# A nanobody against glutathione S-transferase, swap by swap

The target is a glutathione S-transferase from Actinomycetota. The site combines a short strand, its neighbouring loops and the end of a helix.

Target sequence: MILHLAVRSDWEAARASGSYPWSTRGRTAEQEGYVHCSHEHQWRGVRDRFYADLSDDQLVLLVVDETKLSSPVVVEQLGGAPDAFPHIYGPLEISAVVEVRAVTRD

Starting nanobody: EVQLVESGGGLVQPGRSLTLSCAASGFTVSTNVMGWYRQAPGKQRELVAAIVRENTSYADSVKGRFTISRDNAKNSIYLQMNSLRPEDTALYYCAAGLRERGKIQDYWGQGTQVTVSS

In silico complex, binder last:
């Protein structure tokens, strides 16, 4: 399992449209070339670096089953990142999201 | 035109090795995500190995036994399969993800059969 931190409204729009186009906040997978994801120990750091101005109720944590993705996940440390992160090299299929987890401060 | 041509499959005994090759044309392997997938009879297709830039990814079932590699001069990728087991029997596909019109479009070869049997 890998995790994707998402803006709640973007996820709700994706559920309605059938397509989730985002990577990290404000950047599409098209712009990045992949969907940025996290392991369990990494997502809070992503929240703090990129989503600090949003309240927790504006965020959701998408639990993604990699075996349900049509595209590869490759763990990489790119472009000055502090750690290596899992990247989906293709679409994040809605059907691969097996849980939508509430974001809490803990 | 994008083409992927696999070769190197065959019938082998358990414990032996094979090397699969995938020759690519119509795009450059070094600048795109490349992978090997397999599909056994009655099972869903699964990712075996992937390579992008300097990084690789492997299915847990093949870690330590299989190695993906890339030869940029020959515009090819390879899968070295060691310590083969009957459960590795499958049709193996080379795949490429190319960025086209703002999305990654997948391309597939026809597949090469690997059969591991006594």
């Amino acid at each position: 399992m890998i995790l994707h931190l998402a803006v709640r409204s973007d996820w709700e729009a994706a559920r309605a449209s059938g397509s989730y186009p985002w990577s990290t906040r404000g950047r599409t997978a098209e712009q990045e070339g992949y969907v940025h994801c996290s392991h369990e120990h990494q997502w809070r750091g992503v929240r703090d670096r990129f989503y600090a101005d949003l309240s927790d109720d504006q965020l959701v944590l998408l639990v993604v089953d990699e075996t349900k993705l049509s595209s590869p996940v490759v763990v990489e440390q790119l472009g000055g990142a502090p750690d290596a992160f899992p990247h989906i090299y293709g679409p994040l299929e809605i059907s691969a999201v097996v849980e939508v987890r509430a974001v809490t401060r803990d | 035109e994008v083409q992927l041509v696999e070769s190197g499959g065959g019938l082998v005994q358990p414990g032996r090795s094979l090397t699969l090759s995938c020759a690519a044309s119509g795009f450059t392997v070094s600048t795109n995500v490349m992978g090997w997938y397999r599909q056994a009879p009655g099972k869903q297709r699964e990712l075996v190995a992937a390579i992008v830039r300097e990084n690789t990814s492997y299915a847990d079932s093949v870690k330590g036994r299989f190695t993906i590699s890339r030869d940029n001069a020959k515009n090819s990728i390879y899968l070295q399969m060691n310590s083969l087991r009957p459960e590795d029997t499958a049709l193996y596909y080379c795949a490429a993800g190319l960025r086209e019109r703002g999305k990654i479009q997948d391309y597939w070869g026809q597949g090469t059969q690997v059969t591991v049997s006594s």

All structures and binding outcomes here are computed, not measured. Numbering is sequential along each chain rather than by an antibody scheme.

Initially, the binder's CDR2 lies along target residues Pro72 to Leu78, its framework meets target Ser70 and Pro72, and CDR3 reaches target Glu30. All three CDRs touch target Tyr89. Each variant is made from, and compared with, the best design so far, the incumbent.

## R99I

R99I, in CDR3, is classed as strongly affinity-reducing in the prediction. Binder Arg99 hydrogen-bonds to the backbone of target Glu30. An isoleucine side chain cannot do that, which may explain the loss, but the variant has no reliable pose to inspect. The starting design stays.

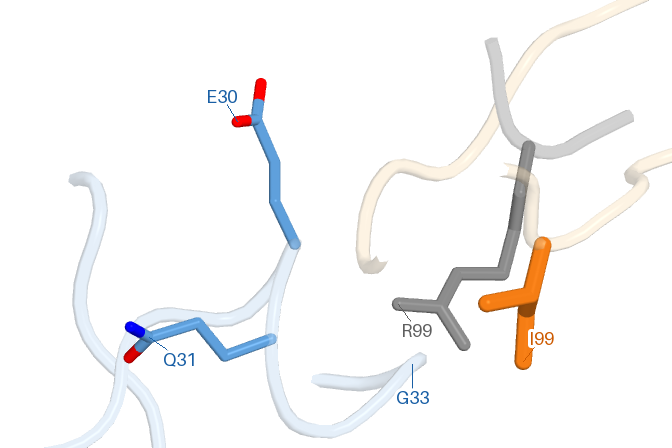
R99I near target Glu30, Gln31 and Gly33, with the old side chain gray, the new one orange and target residues blue. Throughout, dashed lines are the polar contacts of just the one model drawn; only those that persist from model to model count as bonds in the text.

## S57D

The S57D variant is predicted to bind the target far worse. In CDR2, Ser57 hydrogen-bonds to the backbone of target Val73 and rests against Val74. No trustworthy pose emerges with aspartate; plausibly its larger, charged group suits this close backbone approach poorly. Serine is kept.

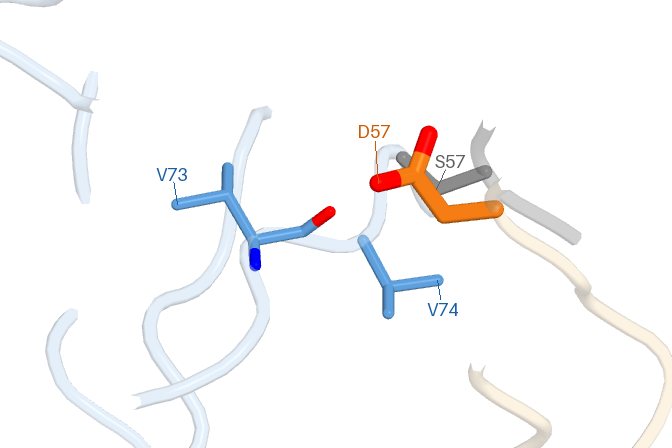
S57D beside target Val73 and Val74.

## N55Y

Under N55Y, the computed affinity moves sharply downward. Asn55 of CDR2 both touches and hydrogen-bonds to target Glu76. Tyrosine can also donate a hydrogen bond, but probably holds its donor too far out. The variant's placement is too uncertain to check, and Asn55 stays.

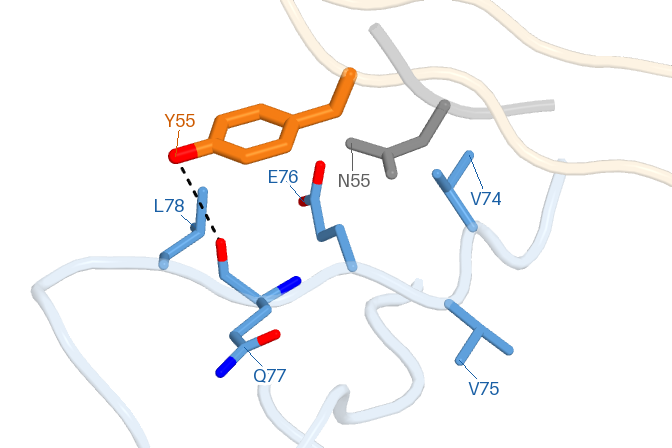
N55Y along target residues Val74 to Leu78.

## R99K

R99K hurts modelled binding, though less than isoleucine does. Lysine keeps the charge, yet the complex again cannot be placed confidently. Charge alone therefore seems insufficient, and the bond to the target's Glu30 backbone may need arginine's reach and guanidinium group. The incumbent is unchanged.

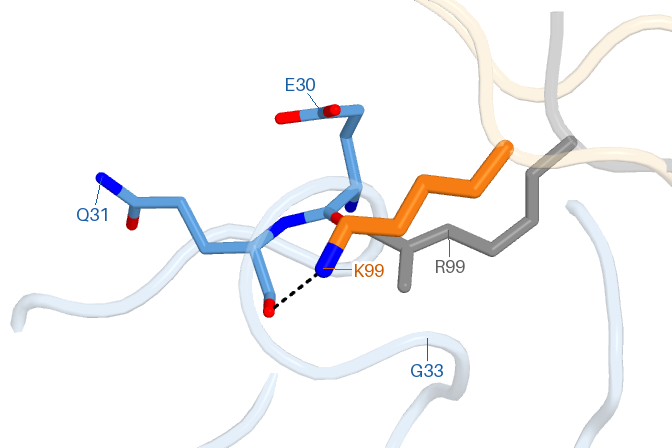
R99K near target Glu30, Gln31 and Gly33.

## I104F

The predicted affinity class for I104F is greatly improved. Ile104, in CDR3, leans on target Tyr89. Phenylalanine instead settles against target Ala29, Glu30, Gly33, Gly90 and Pro91, and adds a backbone hydrogen bond to Glu30. Glycines leave the main chain exposed, and a flat ring probably covers that surface better than a branched side chain. I104F becomes the incumbent.

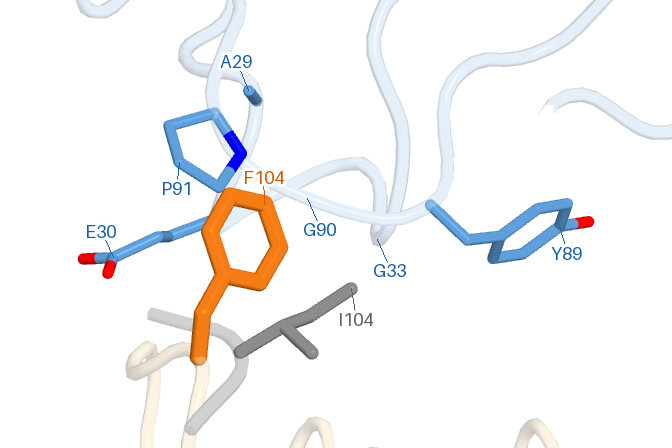
I104F among target Ala29, Glu30, Gly33, Tyr89, Gly90 and Pro91.

## R53Y

The prediction classifies R53Y as strongly affinity-reducing. Arg53 of CDR2 forms a salt bridge with target Glu76, lies against Leu78 and hydrogen-bonds to Tyr89. Tyrosine gives no dependable pose, perhaps because a neutral ring cannot replace the ion pair. The swap is dropped.

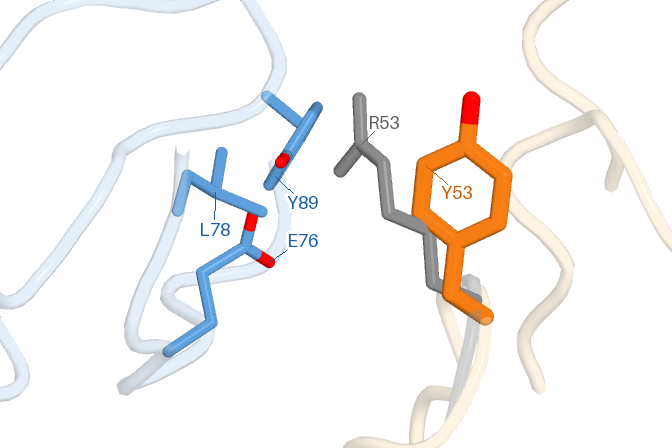
R53Y with target Glu76, Leu78 and Tyr89.

## S57Y

The S57Y variant is expected to bind much worse. Tyrosine touches target Pro72 but gives up serine's hold on Val73 and Val74. Neighbouring contacts reshuffle, and binder Phe104 gains target Tyr34 while losing its backbone bond to Glu30. Together with aspartate, this suggests the position needs a small hydrogen-bonding residue. Ser57 remains.

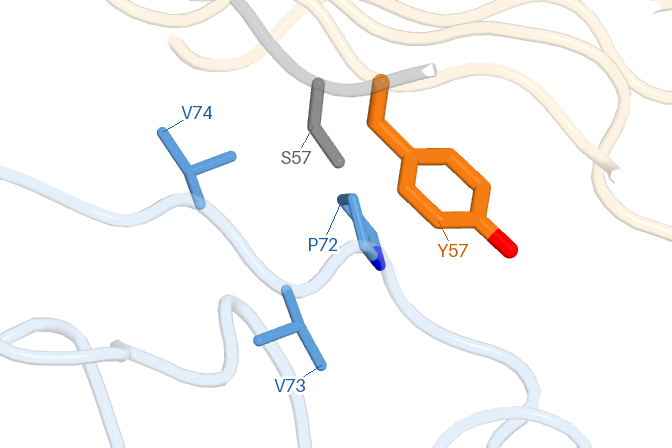
S57Y beside target Pro72, Val73 and Val74.

## R53L

With R53L, predicted affinity falls steeply. Leucine only grazes target Val74 and Glu76, with neither arginine's salt bridge nor its bond to Tyr89. The pose shifts, bringing binder Arg99 and Phe104 onto target Tyr89 but costing Phe104 its backbone bond. Hydrophobic bulk appears to be no substitute, and the incumbent stands.

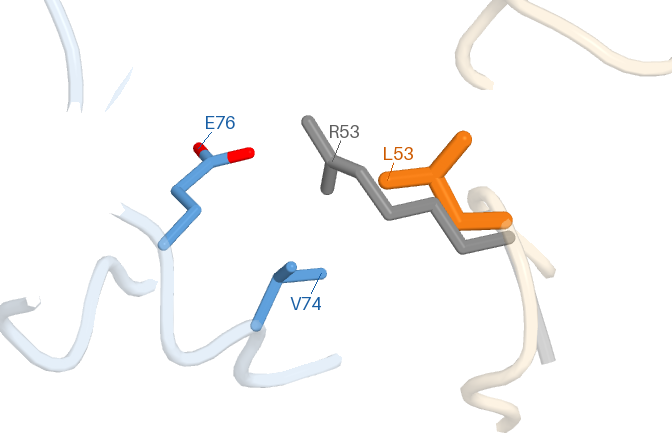
R53L near target Val74 and Glu76, with the old binder laid onto the new pose.

## F104H

On evaluation, F104H hurts computed binding. Of the target patch that phenylalanine covers, histidine keeps only Gly90, and the backbone bond to Glu30 goes. Its ring is flat too, but probably too small and polar for this surface. Phe104 is retained.

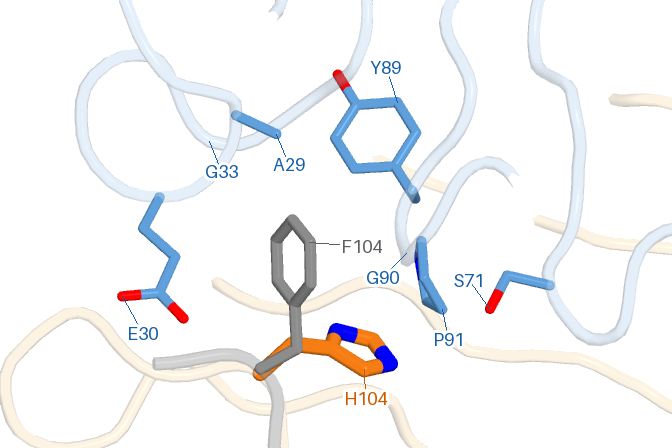
F104H with target Ala29, Glu30, Gly33, Gly90 and Pro91.

## F104S

For F104S, the modelled affinity is compromised. Serine makes no lasting contact with the target, leaving the patch between Ala29 and Pro91 without its ring. It is presumably too short to reach, and the swap is not kept.

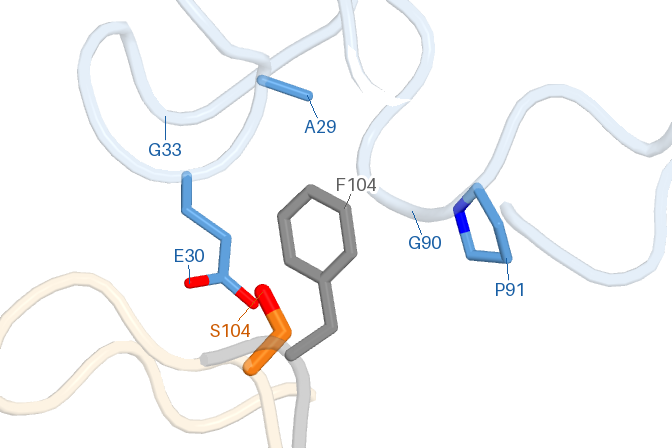
F104S facing target Ala29, Glu30, Gly33, Gly90 and Pro91.

## G97F

G97F is classed as affinity-enhancing in the prediction. Gly97 of CDR3 has no stable target contact, whereas phenylalanine reaches target Ser71 and Pro72, and aromatic rings generally pair well with proline.

Binder Lys103 also gains a salt bridge to target Glu30, while framework Tyr37 loses its hydrogen bond to the target's Ser70 backbone. The benefit may thus reflect both the ring and the adjustment around it. I104F/G97F is now the incumbent.

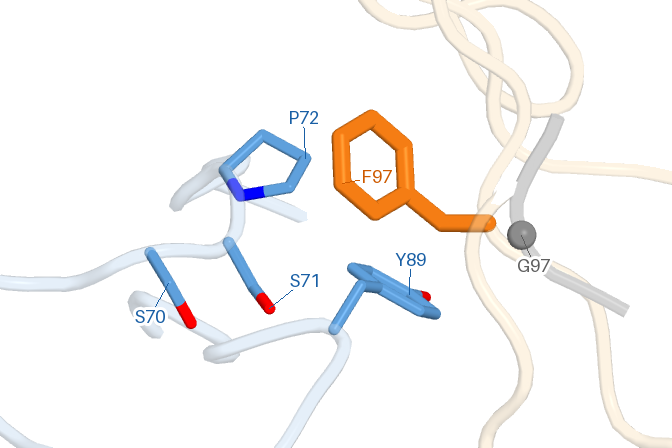
G97F near target Ser70, Ser71, Pro72 and Tyr89.

## D106S

The D106S variant is predicted to bind about as well as the incumbent. Asp106, in CDR3, merely brushes target Ser71, and serine has no persistent contact. The position seems peripheral, and the swap is not carried forward.

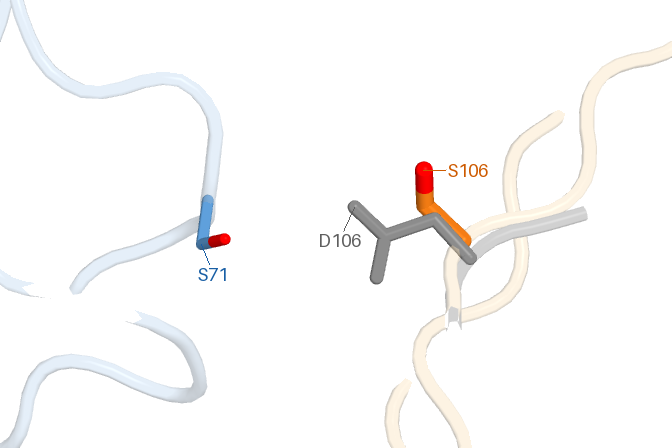
D106S beside target Ser71.

## A50Y

Under A50Y, the expected affinity drops a long way. Ala50 of CDR2 sits against target Pro72, as do binder Leu47 and Phe97. There is probably no room for tyrosine, although without a convincing pose a clash remains an inference. Alanine stays.

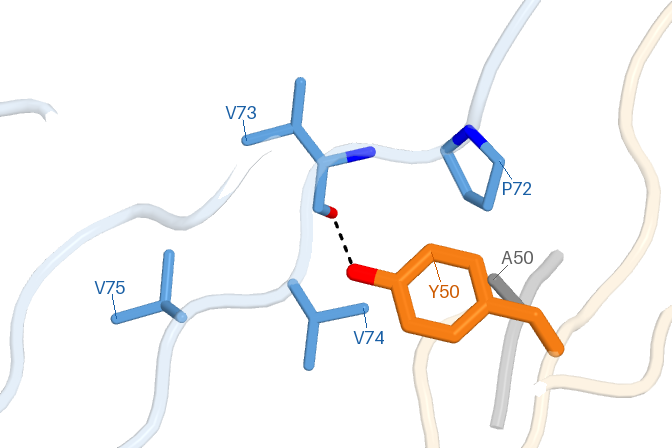
A50Y along target residues Pro72 to Val75.

## V52Y

V52Y badly hurts predicted binding. In the incumbent, CDR2's Val52 nestles among target Val74, Glu76 and Tyr89. With tyrosine the nanobody docks differently, and the new ring meets target Arg25 and Asp53. The original niche is likely too tight for it, so valine is kept.

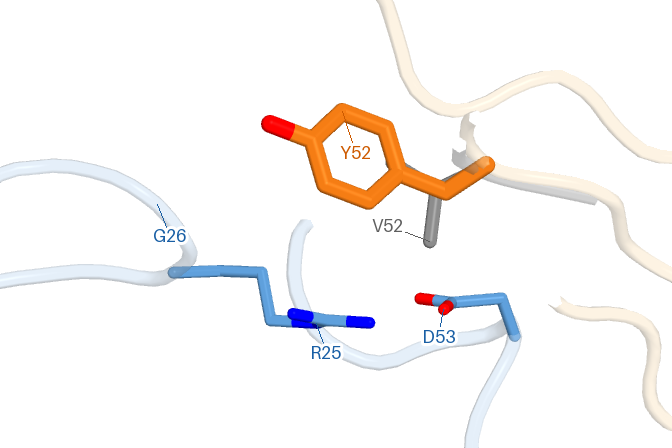
V52Y near target Arg25, Gly26 and Asp53, with the old binder laid onto the new pose.

## R53Q

The computed affinity class for R53Q is severely compromised. Glutamine is polar, but shorter than arginine and neutral, and it keeps no steady hold on target Glu76, Leu78 or Tyr89. Binder Arg99 moves against target Tyr89, and both it and Lys103 lose their bonds to target Glu30. Polarity alone seems inadequate, and Arg53 stays.

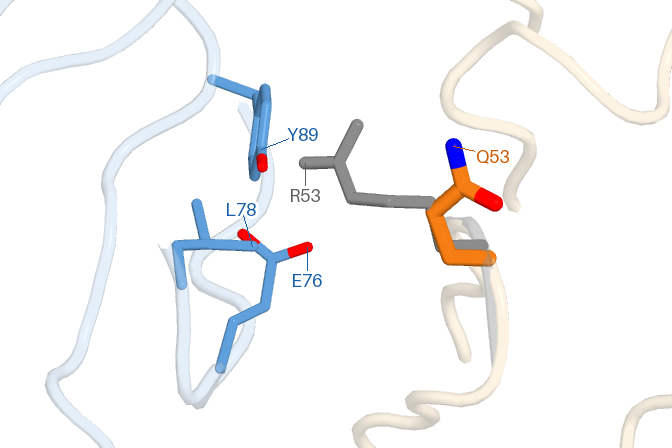
R53Q with target Glu76, Leu78 and Tyr89.

## R53A

R53A is modelled as strongly affinity-reducing. Alanine loses all of arginine's contacts, and binder Phe97 comes off target Ser71; a hydrogen bond gained between binder Asn55 and target Glu76 does not compensate. Since even a small residue fares poorly, the losses at this position probably reflect missing arginine chemistry more than crowding. The incumbent holds.

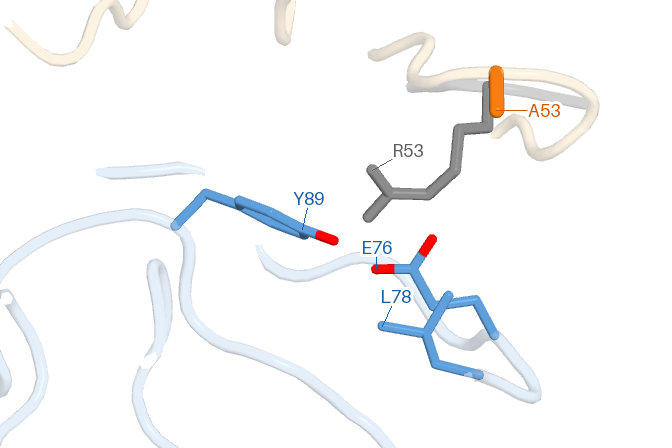
R53A facing target Glu76, Leu78 and Tyr89.

## F104M

The F104M variant is predicted to bind far worse. Methionine touches target Tyr89 and Gly90 but lets go of Ala29, Glu30, Gly33 and Pro91. A flexible hydrophobic chain apparently cannot span helix and loop as the ring does. Phenylalanine remains.

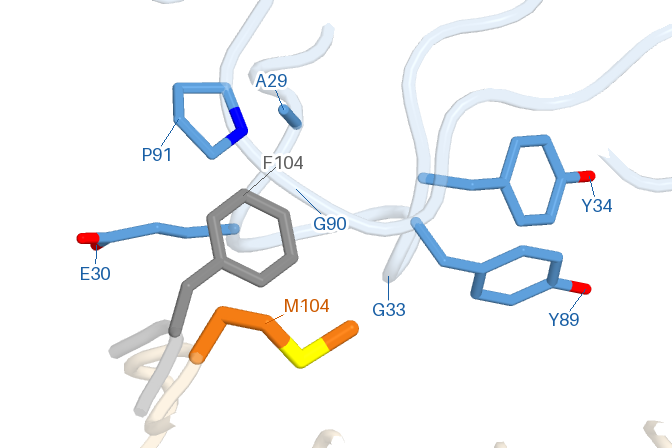
F104M among target Ala29, Glu30, Gly33, Tyr89, Gly90 and Pro91.

## F104L

Under F104L, modelled affinity moves far downward. Leucine contacts only target Tyr89, like the original isoleucine. Binder Ala50, Arg99 and Lys103 also lose their contacts with target Pro72, Gly33 and Glu30, respectively. Shape seems to matter beyond hydrophobicity, though the contacts do not clearly explain why serine, tested on the earlier incumbent, costs less. The swap is dropped.

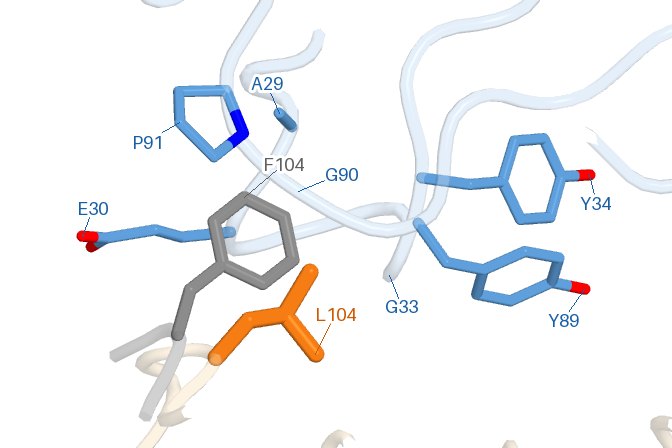
F104L among target Ala29, Glu30, Gly33, Tyr89, Gly90 and Pro91.

## The resulting design: G97F/I104F

The best design overall carries G97F/I104F. It is predicted to bind far better than the start, with a confidently modelled interface.

Final sequence: EVQLVESGGGLVQPGRSLTLSCAASGFTVSTNVMGWYRQAPGKQRELVAAIVRENTSYADSVKGRFTISRDNAKNSIYLQMNSLRPEDTALYYCAAFLRERGKFQDYWGQGTQVTVSS

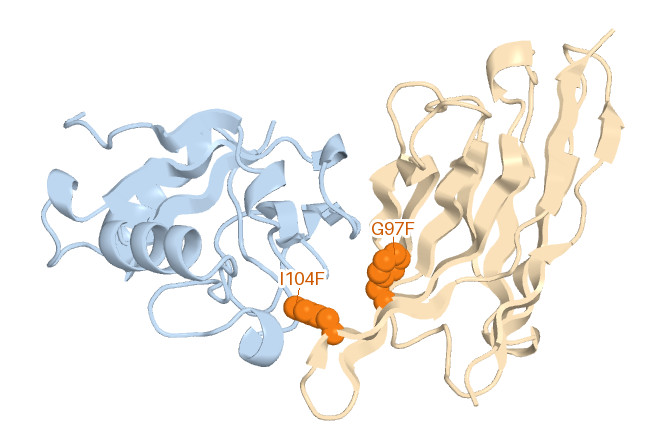
The whole final complex, with the target pale blue, the binder pale orange and the G97F/I104F side chains as orange spheres.

## What this target wants from a binder

The predictions favor phenylalanine at two CDR3 positions: 104, spanning the target's helix end and its Gly90–Pro91 loop, and, with a smaller gain, 97, against target Ser71 and Pro72. They also favor long, basic side chains near the target's glutamates. Binder Arg53 pairs with target Glu76 while engaging Leu78 and Tyr89, and binder Arg99 bonds to the target's Glu30 backbone. Binder Lys103 forms a salt bridge with that glutamate, though no swap tests its contribution.

Along the target's strand and adjoining Pro72, the predictions favor compact binder residues: nonpolar Ala50 and Val52, and polar Asn55 and Ser57. They argue against tyrosine at any of these, against aspartate at 57, against replacing either arginine, and against trading the ring at 104 for an aliphatic or smaller polar side chain.